Substitutions in a nanobody modelled against ribonuclease P protein

The starting design is a 123-residue nanobody that sits against the ribonuclease P protein component of a Flavobacteriaceae bacterium, mainly through CDR1 and CDR3.

Target: MIILPPKNNALKLRPLRGNNKIDSLFKNGLTSHSPALILKFQLDDNSLLKEFCVSVSKKKIPRAVDRNKIKRLLREIIRKNYNSIPSGKFLFIYNNNQIPTFASLCNEIEKLLNGL

Starting design: QVQLVESGGGLAQAGGSLRLSCAASGRRSRAYNRAWFRQPPGKEREFVAAGINVNGSTYYADSVKGRFTISRDNAKNTVYLQMNSLKPEDTAVYYCAALNTNDVSNPSKVTYWGQGTQVTVSS

Co-folded model of the target and the binder:
């Protein structure tokens, strides 16, 4: 019996996991910038997967509580922008010494994704 | 899918010049790094030149450094290879490439290839 393909099951936004995958993306990924963010990415038009992870510069944001807050904001905004993310692997790096507002991160992520 | 179309190949005399063009089209084609490779007669494809999209950095094989220049026109989504001081050793099929990585000199990392354009340099 042939089951009709379910909508949206083939496109999932998942955590990017594995030190080897993250290290490869950091070293060799395509790069896009905004004032506070670096986006490392690899597009994969033949895949249906969208994988991402977030990182916060320990040098720029020394306190772990602040880094964890920024990571949570990033994940929330990225997930809300699911439809703007193409298939592939994505590493979002917060690289500024100022604690961001939610609105400023929204603007920067939306611009980064729209430029893809 | 990204499509790459080379043009500008042909016959030149040693010491002469040619300019190759590579027009890109397709979804998100502007995000990819762009490079030129070549395949001399009876040899494997070898790296010639590359440009990193985000910062405009360029890289050249030692054999062409100082003679060839890669450039791009973002409005036309076109990459150029200006080839000056041509030598018979530059005779090859030249391929445009698009890469989803900054490891741009490795032909095994190329995501999309163009069809190739023949460059022949006579003595």

All structures and outcomes here are computed, and no experiment supports them. Numbering is sequential along each chain and follows no antibody scheme.

CDR1 lies on a hydrophobic patch formed by target F41, L43, P86 and L116, while CDR2 rests on target T31. CDR3 supplies hydrogen bonds to target N28, G29, Q42, L43 and D45, many of them to backbone atoms. Each variant is made from the best design so far and compared with it, and every substitution is in the binder.

The first variant combines A31S and Y112L. A31 in CDR1 packs on target F41, and Y112 in CDR3 hydrogen-bonds to target D45. It is predicted to bind worse, and the model cannot place it confidently. Leucine has no hydroxyl to offer the carboxylate, and serine brings a polar group to a nonpolar patch, so either could be responsible.

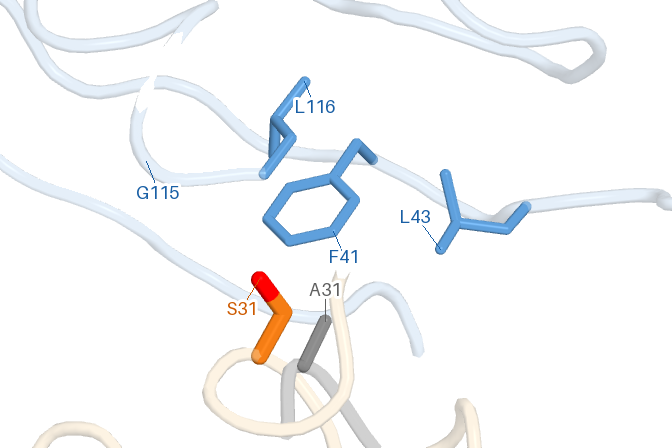
A31S near target F41, L43 and L116, with the old side chain gray, the new one orange and target residues blue. In every panel, a dashed line is a polar contact in that particular model; the discussion ignores those that don't recur across predictions.

Y32D changes a CDR1 ring lying on target L43, and T101Q a CDR3 residue bonded to the backbone of target N28. Predicted affinity decreases sharply, with no reliable pose. Aspartate probably suits neither the leucine nor the nearby acidic target D45, though the longer glutamine may also fit poorly.

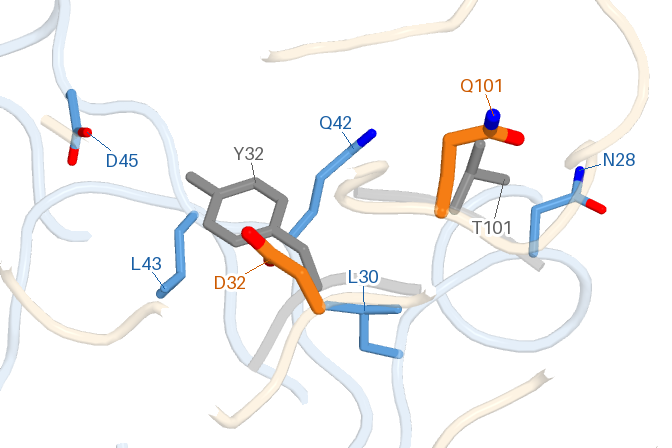
Y32D and T101Q with target N28, L43 and D45.

Y32F removes the hydroxyl from that same ring. It comes with N102Q in CDR3, where the asparagine packs on target N28 and bonds to the backbone of target N28 and G29. The pair is less likely to bind, by the model, and its placement is uncertain. An extra methylene could spoil the close backbone pairing, but the missing hydroxyl cannot be ruled out.

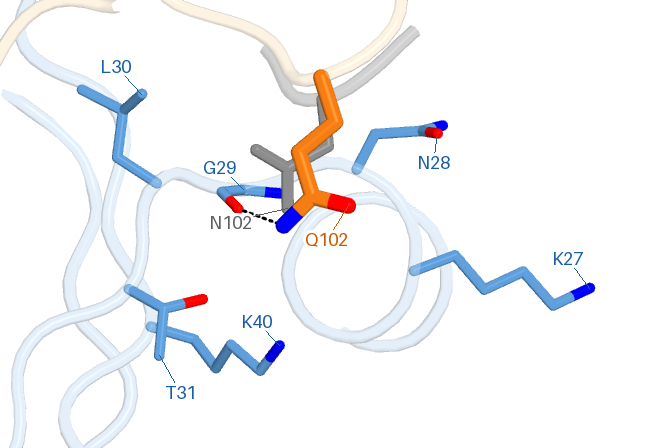
N102Q beside target K27, N28 and G29.

Next come R28Y and L99I. R28 in CDR1 packs on target L43, P86 and L116, while L99 in CDR3 only grazes target L30. The result is a predicted gain, and both are carried forward. Y28 covers the same patch, and I99 remains marginal. The backbone of binder Q1 now bonds to target D45, and binder T101 trades its hydrogen bond to target N28 for packing. An aromatic ring plausibly suits the patch better than a flexible, charged chain, although neither substitution is tested alone.

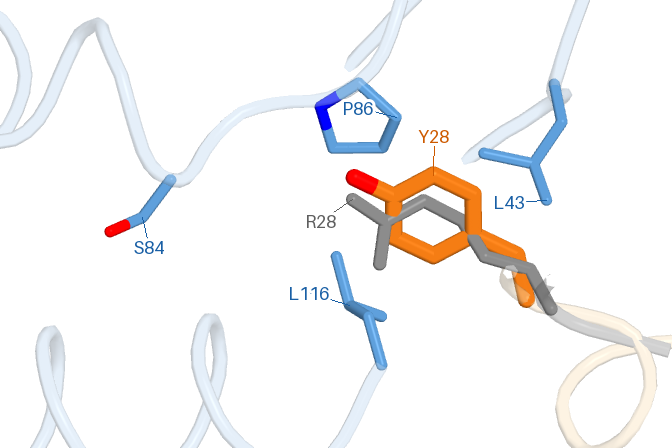
R28Y against target L43, P86 and L116.

Y28L, on its own, replaces the ring covering target L43, P86 and L116 with a branched aliphatic group. This variant is predicted to bind much worse and has no dependable pose. Hydrophobicity alone seems insufficient: tyrosine and arginine both reach farther than leucine and end in a flat group.

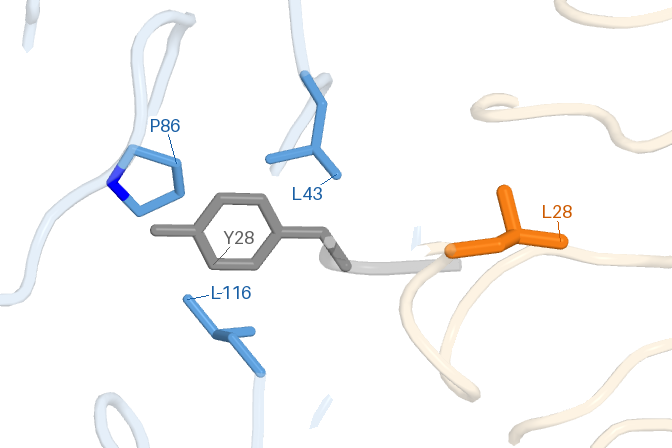
Y28L near target L43, P86 and L116, with the variant laid onto the earlier design's pose.

N33A shortens a CDR1 residue that just brushes target L30. Predicted affinity increases greatly, and A33 is kept. The alanine itself makes little contact, but its neighbours change. Binder R30 bonds to the backbone of target N114, binder A31 packs on target L116, and binder Y32 bonds to target D45. In CDR3, T101 loses its packing on target N28, and N102 its bond to target G29. Removing the amide may let CDR1 settle more favorably against the target.

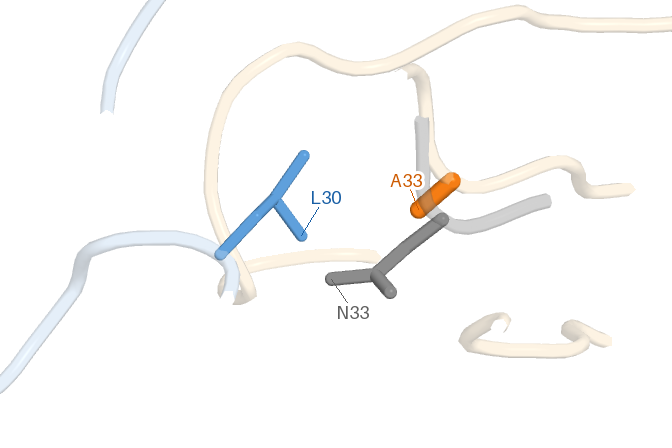
N33A beside target L30.

D103N neutralizes a CDR3 residue with no steady target contact. Predicted binding is essentially unchanged, and D103 stays. The asparagine also makes no lasting contact, so the charge here appears to matter little.

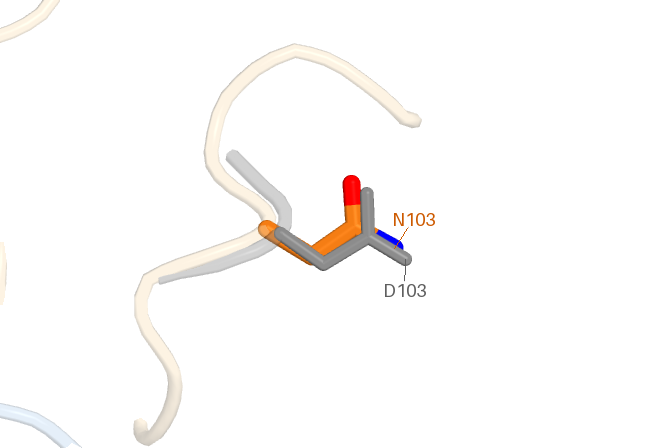
D103N, with no target residue close enough to be drawn.

D103N is then paired with N53F in CDR2, where the asparagine likewise has no steady hold on the target. A large predicted loss follows, and the model finds no convincing arrangement. Since D103N alone is neutral, suspicion falls on F53 in this setting, or on the combination. The contacts do not explain it.

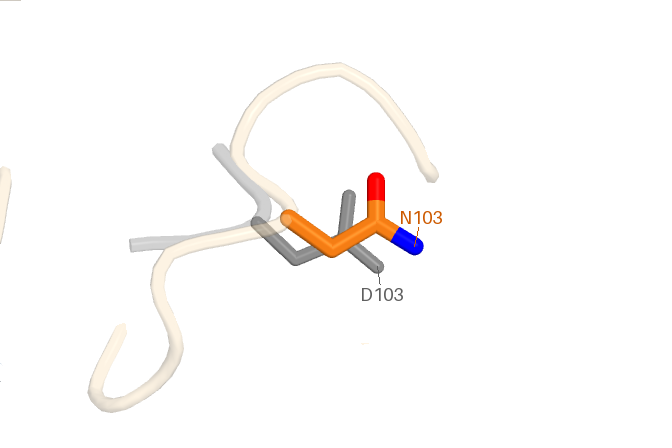
D103N, with the variant laid onto the earlier design's pose and no target residue close enough to be drawn.

I52E and N100D each introduce an acid. I52 in CDR2 lightly touches target L30, and N100 in CDR3 packs on target Q42 and bonds to the backbone of target L43. The variant is far less likely to bind, by the model. E52 only skims target T31, while D100 keeps the packing but loses the hydrogen bond. Aspartate cannot donate a hydrogen bond as the amide can, which may contribute, as may a charge at 52 near the target's leucine.

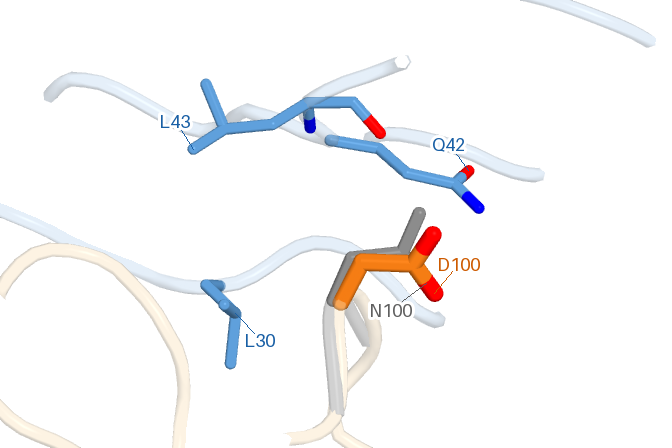
N100D with target L30, Q42 and L43.

Y28G removes the ring now lying on target P86 and L116, and N100L replaces the amide that meets target Q42 and L43. Predicted affinity falls steeply, and no pose is trustworthy. Glycine leaves the patch uncovered and leucine offers no side-chain hydrogen bond, so both may cost something.

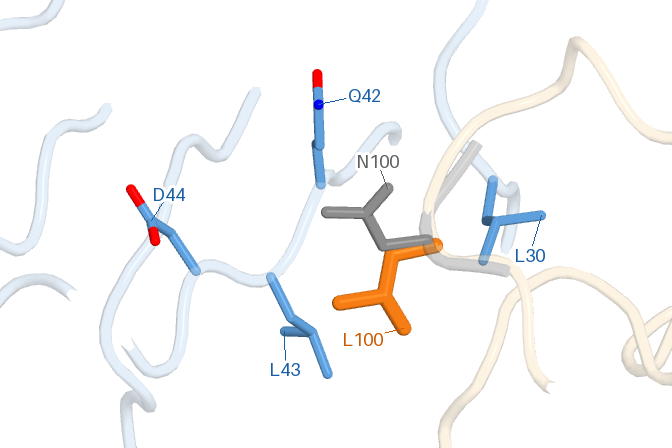
N100L near target Q42 and L43, with the variant laid onto the earlier design's pose.

Y32W and I99W add bulk. Y32 packs on target L43 and bonds to target D45, while I99 hardly reaches target L30. The pair is predicted to bind much worse. W32 packs on both of tyrosine's partners without the hydrogen bond, and W99 remains peripheral. Binder R27 and Y28 gain bonds to the backbone of target N83, and binder T101 exchanges packing on target Q42 for a backbone bond at target N28. Binder R30 loses its bond to target N114. The larger rings may shift the loops at the expense of more useful contacts.

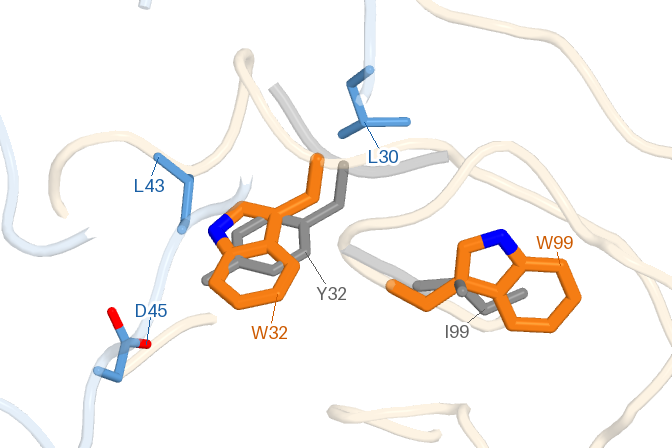
Y32W and I99W with target L30, L43 and D45.

R30Y alone changes the CDR1 arginine that bonds to the backbone of target N114 and L116, at the end of the chain. Predicted affinity decreases. The tyrosine makes neither bond and only brushes target G115. Arginine's reach and hydrogen-bond donors probably suit these exposed backbone oxygens, and its charge may complement the terminal carboxylate.

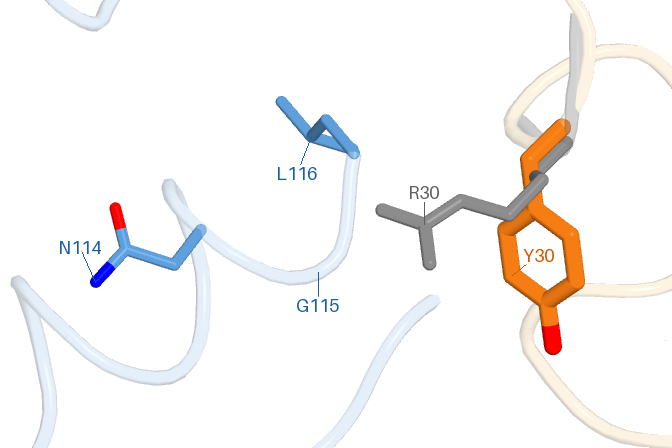
R30Y beside target N114, G115 and L116.

A31G removes a methyl group packed on target F41 and L116, and is accompanied by N53F at the CDR2 position lacking steady contact. This variant is more likely to bind, by the model, and becomes the best design so far. G31 lightly touches target L30, F41, L43, G115 and L116, while F53 makes no steady contact. Binder A33 and I52 now pack on target L30, and binder R27 bonds to the backbone of target N83, though binder V54 leaves target T31. Glycine may allow a closer approach. Given the earlier predicted loss with N53F and D103N, the effect of F53 seems to depend on context, and the credit cannot be divided.

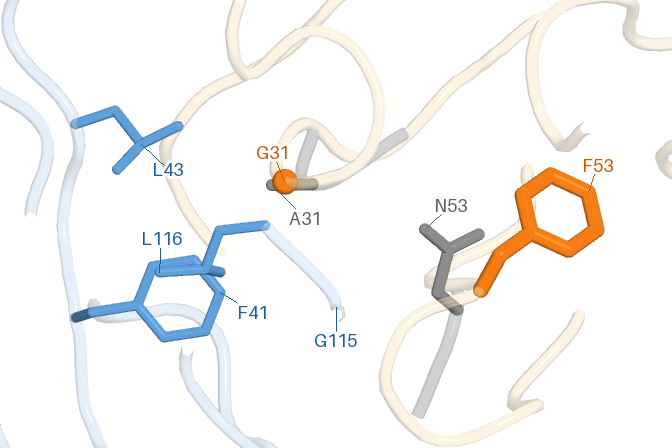
A31G and N53F with target F41, L43, G115 and L116.

R30E reverses the charge facing the backbone of target N114 and L116, while G31L adds a side chain where glycine skims the hydrophobic patch. Together they give a large predicted loss and no settled pose. Glutamate cannot donate to backbone oxygens, and leucine may be too big for the space.

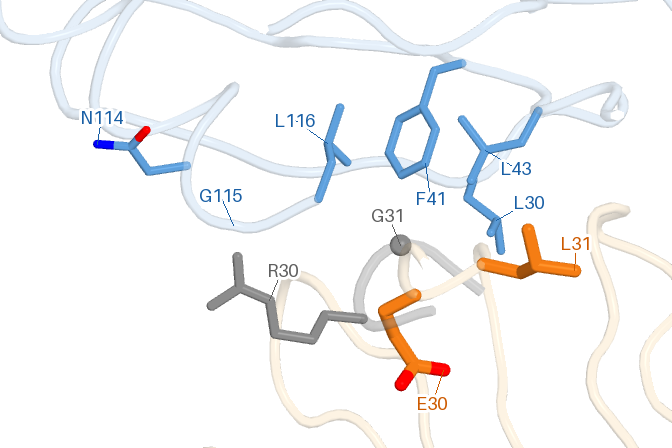
R30E and G31L near target F41, N114 and L116, with the variant laid onto the earlier design's pose.

R30N shortens the residue bonded to target N114 and L116, and N100G removes the side chain at target Q42 and L43. By the model, binding becomes far less likely, and the placement is unreliable. Asparagine may fall short of arginine's partners, while glycine gives up the amide and could loosen CDR3.

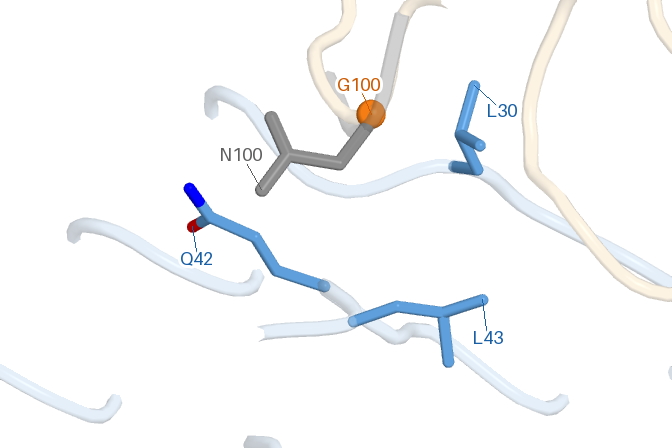
N100G near target Q42 and L43, with the variant laid onto the earlier design's pose.

G31Q enlarges the glycine over the hydrophobic patch, and V54I enlarges a CDR2 residue packed on target S32 and F41. Predicted affinity decreases greatly. Q31 packs on target F41 and L116 and bonds to the backbone of target G115, I54 keeps only target F41, and binder T101 packs on target N28. However, binder R27 and R30 lose their bonds to the target backbone. Bulk at 31 may push CDR1 out of position, though I54 could share the blame.

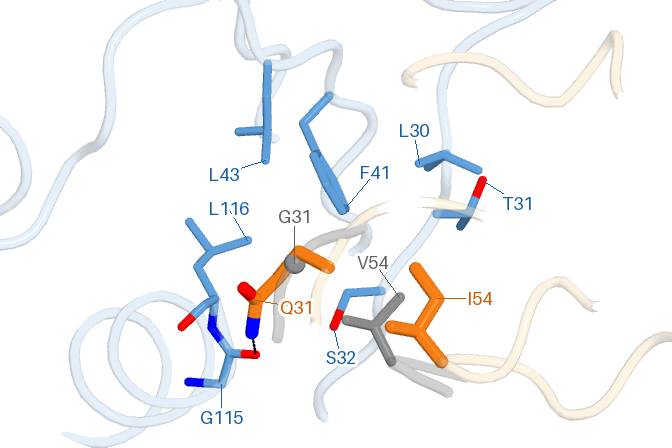
G31Q and V54I with target S32, F41, G115 and L116.

Y32R replaces the ring that meets target L43 and D45, and N55I replaces a CDR2 residue bonded to the backbone of target T31. The variant is predicted to bind far worse, without a confident placement. Arginine could in principle pair with the acid, but may cover the leucine poorly, and isoleucine has no polar side-chain atoms to offer.

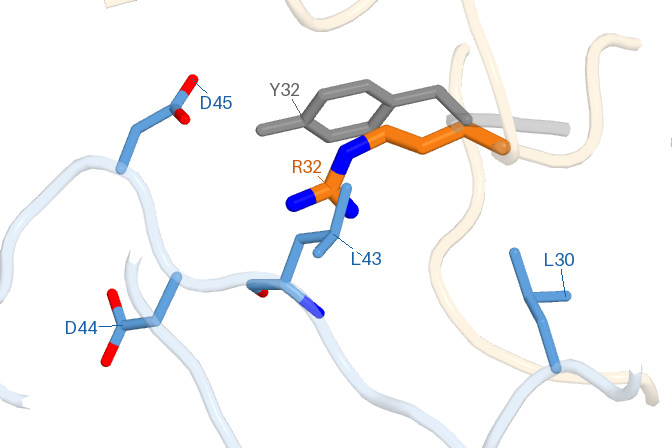
Y32R near target L43, D44 and D45, with the variant laid onto the earlier design's pose.

The best design overall carries R28Y, A31G, N33A, N53F and L99I. It is predicted to bind far better than the start, and its interface is modelled with confidence.

Final design: QVQLVESGGGLAQAGGSLRLSCAASGRYSRGYARAWFRQPPGKEREFVAAGIFVNGSTYYADSVKGRFTISRDNAKNTVYLQMNSLKPEDTAVYYCAAINTNDVSNPSKVTYWGQGTQVTVSS

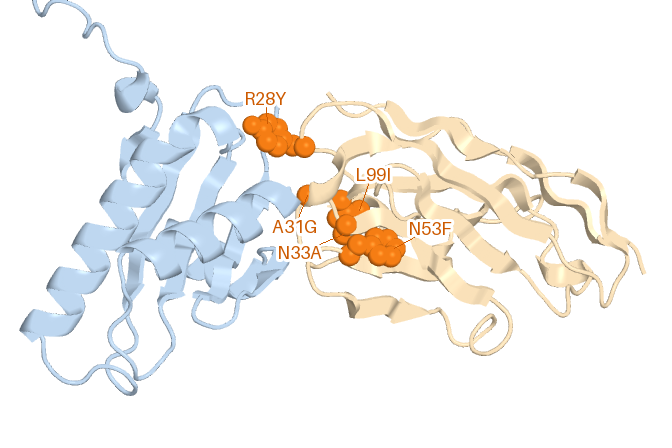
The whole final complex, with the target pale blue, the binder pale orange and side chains that differ from the start as orange spheres.

Against this target, the predictions favor a CDR1 that lies close to the hydrophobic patch and is held by hydrogen bonds around its edge. Binder position 28 wants a long, flat side chain, with tyrosine covering target S84, P86 and L116. Position 30 favors arginine for the backbone of target N114 and L116, and position 32 favors tyrosine, which both packs on target L43 and bonds to target D45. Small residues suit the positions between and beside them: glycine or alanine at 31, and alanine at 33, next to target L30.

Around that core, the modelled interface uses binder R27 at target N83, I52 and V54 for packing, and N55 at target T31. In CDR3, N100 and T101 meet target Q42, N100 and N102 bond to the target backbone, and Y112 holds target D45. These are worth keeping, although the CDR2 and CDR3 contacts are changed only in paired substitutions. The predictions argue against leucine or glycine at 28 and, less directly, against bulk at 31, acids at 30, 32, 52 or 100, and new contacts gained at the cost of the bonds made by binder R30.